# Minibinder designs against ribosomal protein bL12

The target is large ribosomal subunit protein bL12 from the Terrabacteria group.

Target sequence: MAITKDDIIKALEDMKLAELNELVKAIEDHFEVVAAAAVAAPAADGGATTGALTEVDVVLTDAGQSKVAVIKLVGQLTGKGLMDAKAVVEKLPAIIKAKVKPEEGEEIKGQLVAAGATVELK

Starting binder: SMSVSERVDELMLKIMRLEEALEGSKSEEAEEIKRILKRLERLLDIIERLPEDSEEAEILVEFVEMIYEVLERKARELN

Co-folded model of the target and the binder:
């Protein structure tokens, strides 16, 4: 028996928000397994930088598993539109902020890493 | 007709706009909608990792579109 798109939308509208959240979570979990077919081993980066920097560039090197969240943050940090920020994140590595104070650089790095990204201060 | 990639881009913008519209709301309903919107963002990331033009990507993007439509309507009802 074929179910129409309108039937599905109506059923979703009748669901409580908590139930809808659990449905979306179940779908997310299912497709995360499908998408995880290629396991990327973390690259061993043994380069510990010992030098002190007076100004740093915030360089985004990998967007991680939450690319959309990283794109939103990049747009906020750079003042770019979301599509322009998406283009930046698709051509990594990219400088997100240049020549900022180390304190500011660490703050920006923390935000991007919290979104799942890999960031370097250079 | 729009490609999966174009639909993902459109959904990303729609979701971000709805999150912004709910930013100032502290009701339990608004918070739950925002949680589901964040899950939709994760689904968009999953779509980007799936093979282009796969049946899985088409199914998932259509699901995200349907959930977004429901959430947008529920958010309007909060007024």
């Amino acid at each position: 028996m074929a179910i129409t798109k309108d039937d599905i939308i109506k059923a979703l509208e009748d669901m409580k928000l908590a139930e809808l959240n659990e449905l979306v979570k179940a779908i997310e979990d299912h497709f995360e397994v499908v998408a995880a077919a290629a396991v990327a081993a973390p690259a061993a980066d043994g380069g510990a930088t010992t030098g002190a920097l007076t100004e740093v560039d915030v360089v985004l090197t990998d967007a991680g598993q939450s690319k959309v969240a990283v794109i939103k943050l990049v747009g906020q940090l750079t003042g770019k539109g979301l599509m322009d920020a998406k283009a930046v994140v698709e051509k990594l590595p990219a400088i997100i902020k240049a020549k900022v104070k180390p304190e500011e650089g660490e703050e920006i790095k923390g935000q991007l890493v919290a979104a799942g990204a890999t960031v370097e201060l250079k | 007709s729009m490609s999966v990639s174009e639909r993902v881009d459109e959904l990303m913008l729609k979701i971000m706009r709805l999150e912004e519209a709910l930013e100032g709301s502290k009701s339990e309903e608004a918070e739950e909608i925002k949680r589901i919107l964040k899950r939709l963002e994760r689904l968009l990331d999953i779509i980007e990792r799936l093979p282009e033009d796969s049946e899985e990507a088409e199914i998932l993007v259509e699901f995200v579109e349907m959930i977004y439509e429901v959430l947008e309507r529920k958010a309007r009802e909060l007024n």

All structures and outcomes here are model-based predictions, and none has been tested experimentally.

## 1. L50M+E56Y+F63R

The parent, meaning the best design so far, is initially the starting binder. Its loop residue L50 touches target A35, while on helix 3, E56 meets target F31 and F63 covers target L23, V24 and I27. The variant's predicted binding is judged worse. M50 and Y56 both reach F31, but R63 finds no lasting partner, probably because a charge suits this nonpolar patch poorly.

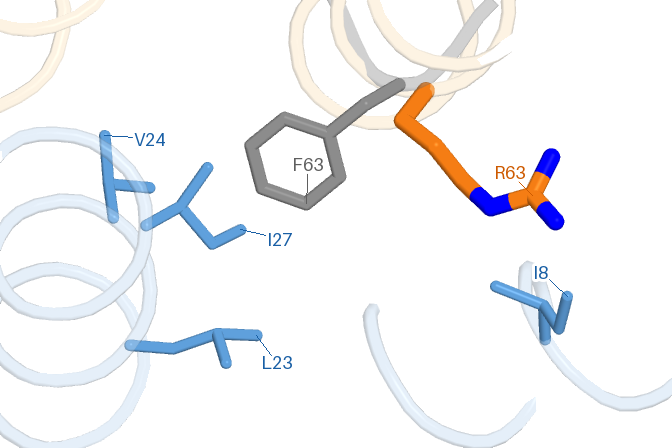
F63R beside target I8, L23, V24 and I27, with the old side chain gray, the new one orange and target residues blue. Each close-up shows one of several predicted models, with close polar atoms joined by dashes; the text follows the consensus of the predictions, so the two can differ.

## 2. E32K+R35E+L50F

On binder helix 2, E32 rests against target L17 and R35 grazes target N21; binder L50 touches target A35. After these mutations, computed affinity is about the same. K32 keeps the L17 contact, suggesting that charge matters little there. E35 hydrogen-bonds to N21 and F50 spreads over target F31, V34 and A35, without evident benefit.

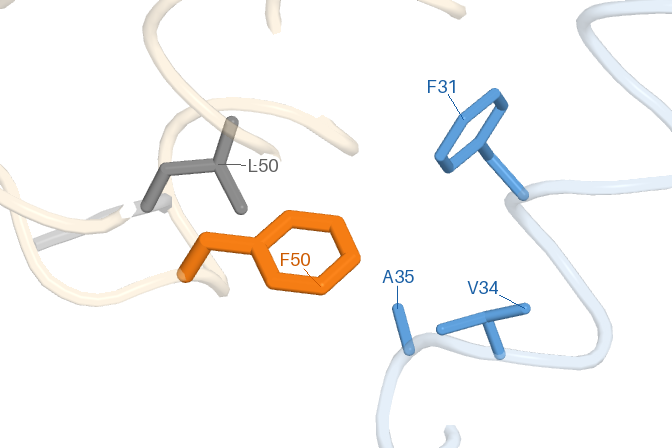
L50F with target F31, V34 and A35.

## 3. L11A+L13N+F63L

L11 and L13, on binder helix 1, have no stable target contacts, whereas F63 covers target L23, V24 and I27. The mutations leave the modelled hold roughly as it was. N13 reaches target V68, and L63 retains only I27. New salt bridges elsewhere, including binder E41 to target K86, may offset the smaller side chain.

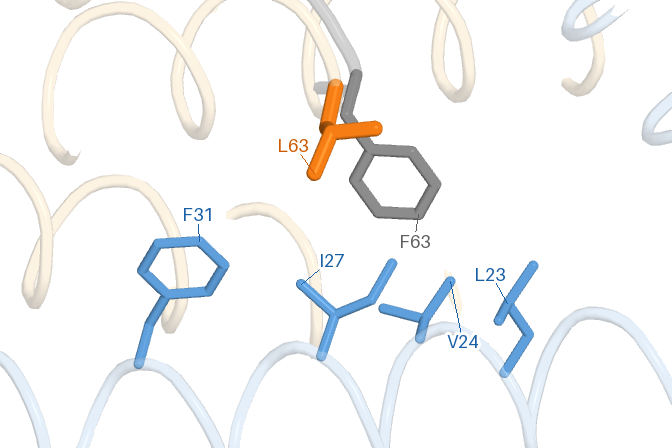
F63L with target L23, V24, I27 and F31.

## 4. E19N+E32I+F63Y

Binder E19 has no regular partner, E32 touches target L17, and F63 lies on target L23, V24 and I27. In the prediction, this looks like neither a better nor a worse binder. N19 meets target M83, I32 keeps L17, and Y63 shifts to target I27 and F31. Both of the latter sites seem to tolerate other side chains.

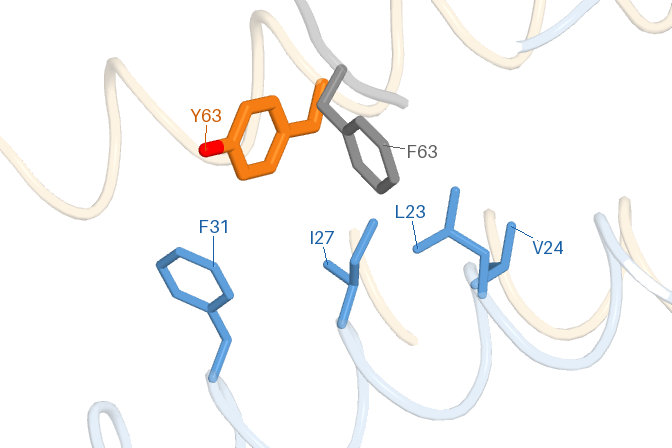
F63Y with target L23, V24, I27 and F31.

## 5. E32L+E41Q+V70Y

Binder E32 touches target L17, E41 has no steady partner, and V70 on helix 3 sits against target L12 and E13. This design is predicted to reduce affinity. L32 keeps L17 and Q41 reaches target M83. Y70 adds target L20 and a hydrogen bond to the target M15 backbone, but binder K74 loses its bonds to the E13 and M15 backbones. The bulky ring may displace a better arrangement.

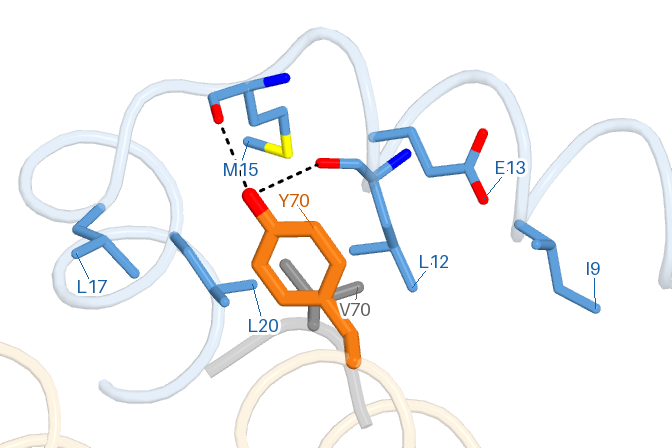
V70Y with target L12, E13, M15 and L20.

## 6. D9E+E19V+I67K

Binder D9 and E19 make no consistent contact, while I67 on helix 3 lies against target L12 and V24. The computed result for binding is a large loss. No reliable pose emerges to explain it, though placing lysine between nonpolar residues is a plausible cause.

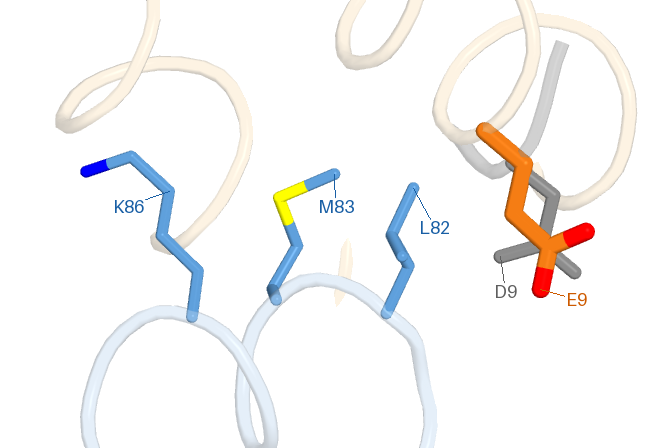
D9E with target L82, M83 and K86.

## 7. M12L+E41G+D45A

Binder M12 on helix 1 touches target V68, I71 and K86; E41 and D45 on helix 2 have no steady partners. Predicted binding is judged far better, and this design becomes the parent.

L12 now meets target I71 and L82. G41 forms a backbone-to-backbone hydrogen bond with L82, and A45 rests against that same leucine. Binder I15 and E19 gain target M83, and binder K38 pairs with target D84. Trimming two acidic side chains probably lets helix 2 approach closely, although no mutation is isolated.

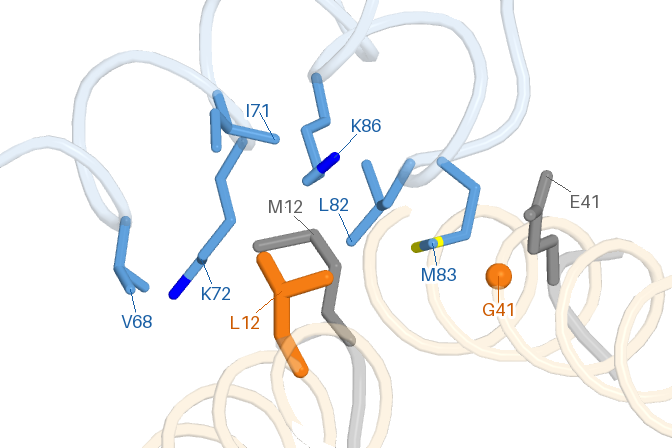
M12L+E41G with target V68, I71, L82, M83 and K86.

## 8. E29D+A45E+F63M

Binder E29 touches target L17, A45 touches target L82, and F63 lies in the patch around target I27. After these mutations, modelled affinity is much lower. D29 keeps L17 and M63 holds only I27. E45 hydrogen-bonds to the target L82 and M83 backbones, but binder helix 1 loses nonpolar contacts with target I71 and M83. The longer side chain may disturb the close fit.

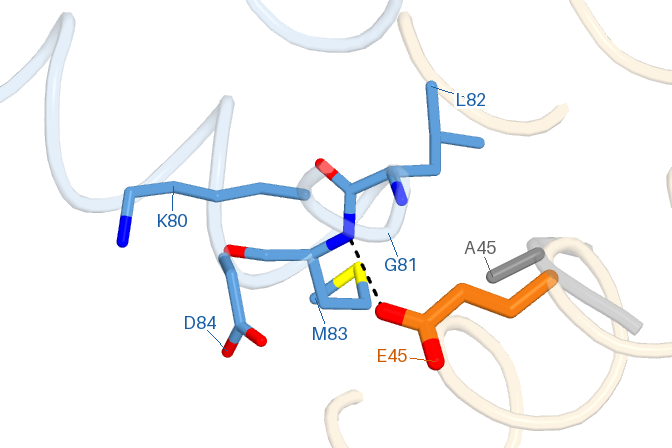
A45E with target G81, L82 and M83.

## 9. I47V+E48I+L50R

Near the end of binder helix 2, I47 has no stable contact and E48 forms a salt bridge with target K72; L50 now touches target V34 and A35. The mutations leave the predicted hold tighter, and all three pass into the new parent. I48 lies against target K72, Q76 and L82, while V47 remains unengaged and R50 only brushes target F31. Broader nonpolar packing at 48 plausibly outweighs the lost salt bridge.

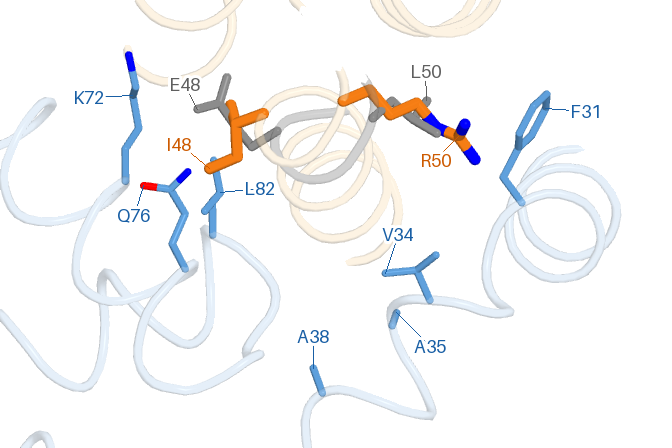
E48I+L50R with target F31, V34, A35, K72, Q76 and L82.

## 10. R49F+E69D+R73E

Binder R49 grazes target G75 and G79, E69 grazes target I9, and R73 forms a salt bridge with target E13. The variant looks like a worse binder in the model. F49 gains target V34 and Q76, but D69 and E73 lack partners. Reversing the charge opposite E13 is a likely cost.

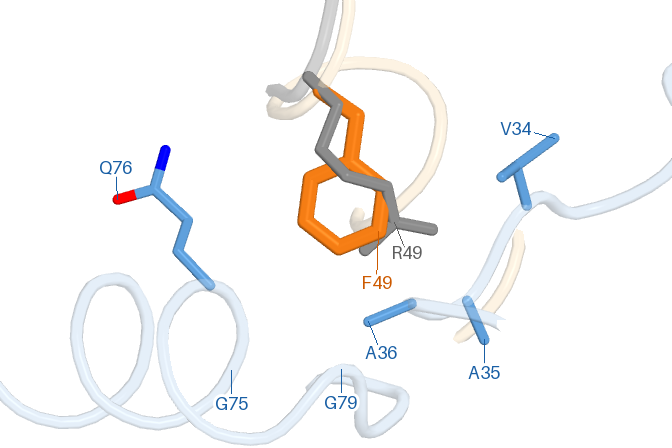
R49F with target V34, G75, Q76 and G79.

## 11. M16L+L71I+R73A

Binder M16 touches target I71 and K86, L71 skims target L17 and L20, and R73 pairs with target E13. This design is expected to reduce affinity. L16 trades target I71 for M83, binder I71 stays marginal, and A73 loses E13. The missing salt bridge may again contribute, as may binder I48 losing target L82.

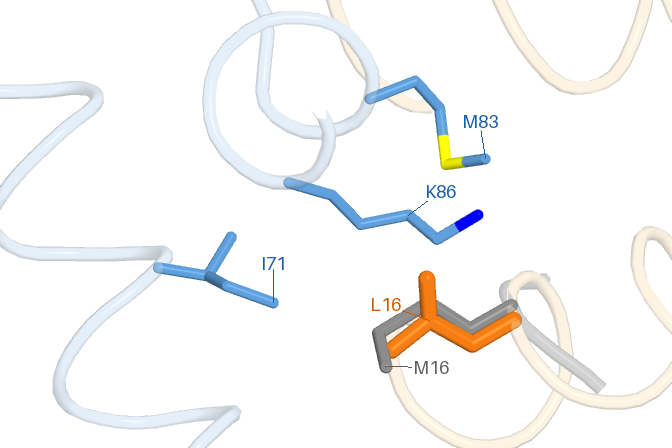
M16L with target I71, M83 and K86.

## 12. L12K+E32M+L43I

Binder L12 sits against target I71 and L82, E32 against target L17, and L43 against target I27 and E28. The predicted outcome is a large loss of binding. The pose shifts, K12 has no lasting contact, and I43 loses I27, although M32 adds target N21. A charge at a nonpolar site and a branched side chain fitting poorly at 43 could both be responsible.

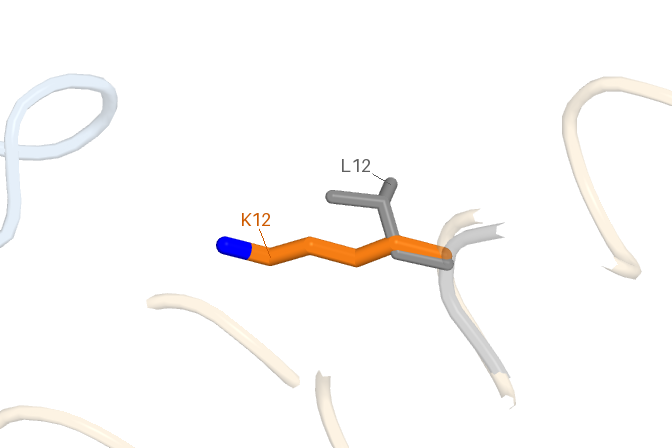
L12K, with the parent overlaid on the variant's pose and no target residue near enough to draw.

## 13. G41I+I48N+R73K

Binder G41 bonds to the target L82 backbone, I48 touches target K72, Q76 and L82, and R73 pairs with target E13. Computed binding is judged far worse. K73 preserves the salt bridge, but the pose moves: I41 meets target Q111 and N48 only skims target A114 and G116. Bulk at 41 and polarity at 48 probably undo the fit around L82.

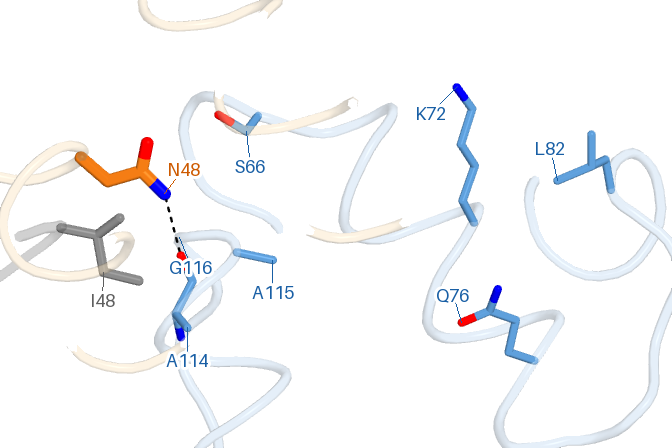
I48N with target K72, Q76, L82, A114 and G116.

## 14. E32H+R35L+A45H

Binder E32 touches target L17, R35 grazes target N21, and A45 rests on target L82. After these mutations, predicted affinity is much lower. H32 and L35 keep the same partners. H45 leaves L82 for target G75, G79, K80 and G81, hydrogen-bonding to the K80 backbone. As with E45, extra polar bonding seems not to pay for extra size.

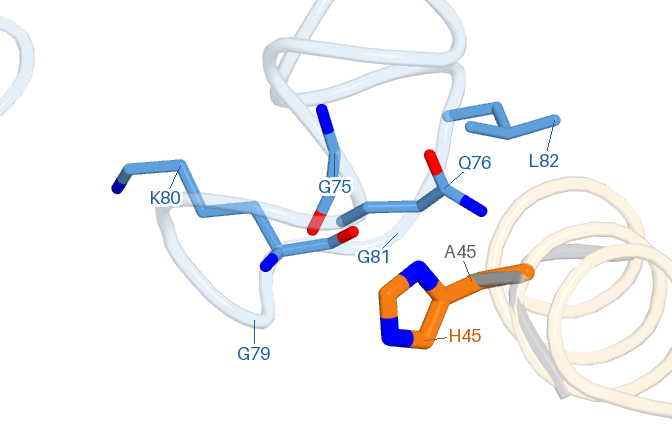
A45H with target G75, G79, K80, G81 and L82.

## 15. A45V+L60W+M66L

Binder A45 touches target L82, L60 touches target F31, and M66 spans target K5, I8 and I9. The mutations leave the modelled hold far looser. W60 adds target I27, L66 loses I8, and in a shifted pose both V45 and binder L12 are off L82. Even valine may be too large at 45, though the other mutations could contribute.

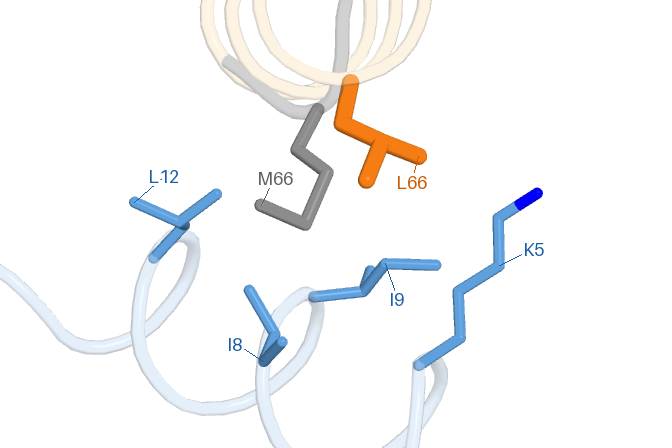
M66L with target K5, I8, I9 and L12.

## 16. I48V+F63Y+I67K

Binder I48 touches target K72, Q76 and L82, F63 covers target V24 and I27, and I67 meets target L12 and V24. The variant looks like a much worse binder in the prediction. V48 keeps only Q76, Y63 makes glancing contacts, and K67 lies against target L12 and L20. Since Y63 appears tolerated in design 4, the lysine among leucines and the shortened residue 48 are likelier causes.

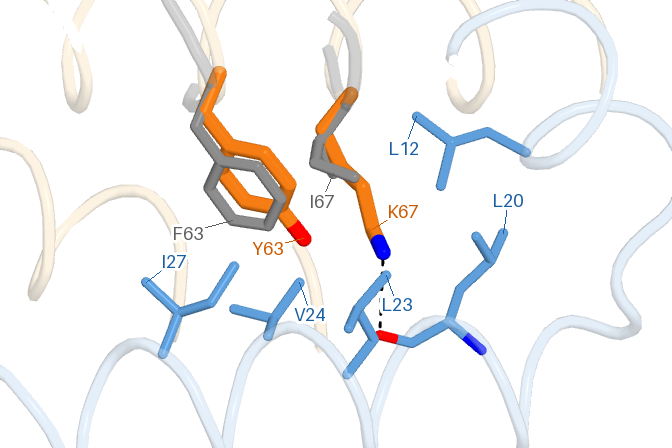
I67K+F63Y with target L12, L20, L23, V24 and I27.

## 17. E29L+L43Y+I46Y

On binder helix 2, E29 touches target L17, L43 meets target I27 and E28, and I46 meets target F31. This design is predicted to reduce affinity sharply. The model gives no dependable pose, so crowding by the tyrosines is only a guess.

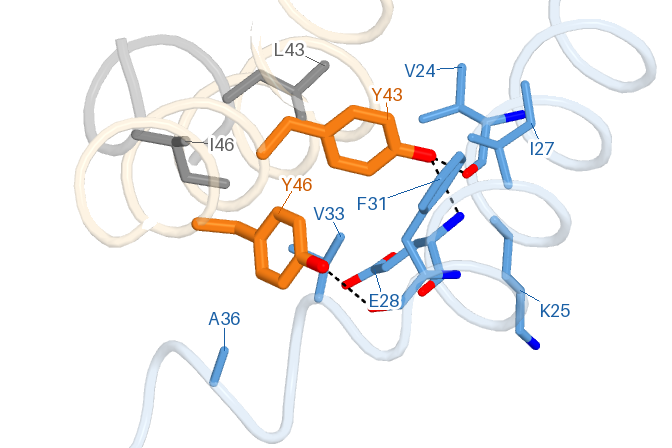
L43Y+I46Y with target I27, E28 and F31.

## What the predictions favor

Design 9 is the best overall, carrying M12L+E41G+D45A+I47V+E48I+L50R. It has a confidently modelled interface and is predicted to bind far better than the start.

Final binder: SMSVSERVDELLLKIMRLEEALEGSKSEEAEEIKRILKRLGRLLAIVIRRPEDSEEAEILVEFVEMIYEVLERKARELN

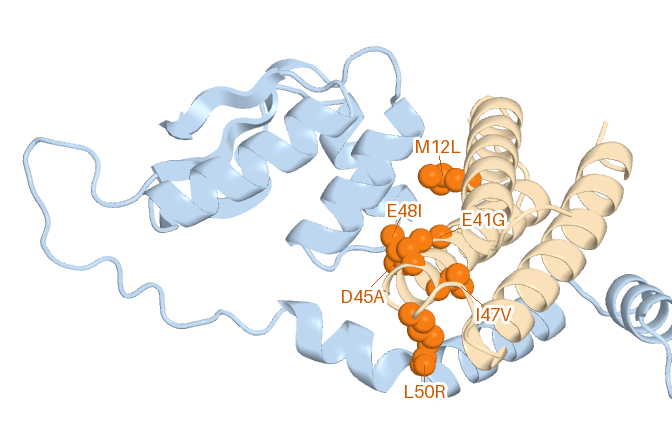
The final complex, with the target pale blue, the binder pale orange and side chains that differ from the start as orange spheres.

Because mutations come in groups, the preferences at single positions are inferences. Around target L82, the predictions favor a close, nonpolar fit: glycine at binder 41, alanine at 45, leucine at 12 and isoleucine at 48.

Along the target's N-terminal helices, they favor hydrophobic side chains at binder 43, 63, 66, 67 and 70, with I46 and L60 covering target F31. Position 63 seems to accept leucine or tyrosine, and 32 tolerates varied chemistry. Basic residues suit the acidic sites: binder R39 and R42 pair with target E28, binder R73 pairs with target E13, and binder K74 bonds to the nearby backbone.

The predictions argue against enlarging binder 41 or 45 in the final fit, placing charges at 12, 63 or 67, removing the positive charge at 73, and putting tyrosine at 43, 46 or 70. An added hydrogen bond is a poor trade if it disturbs the surrounding packing.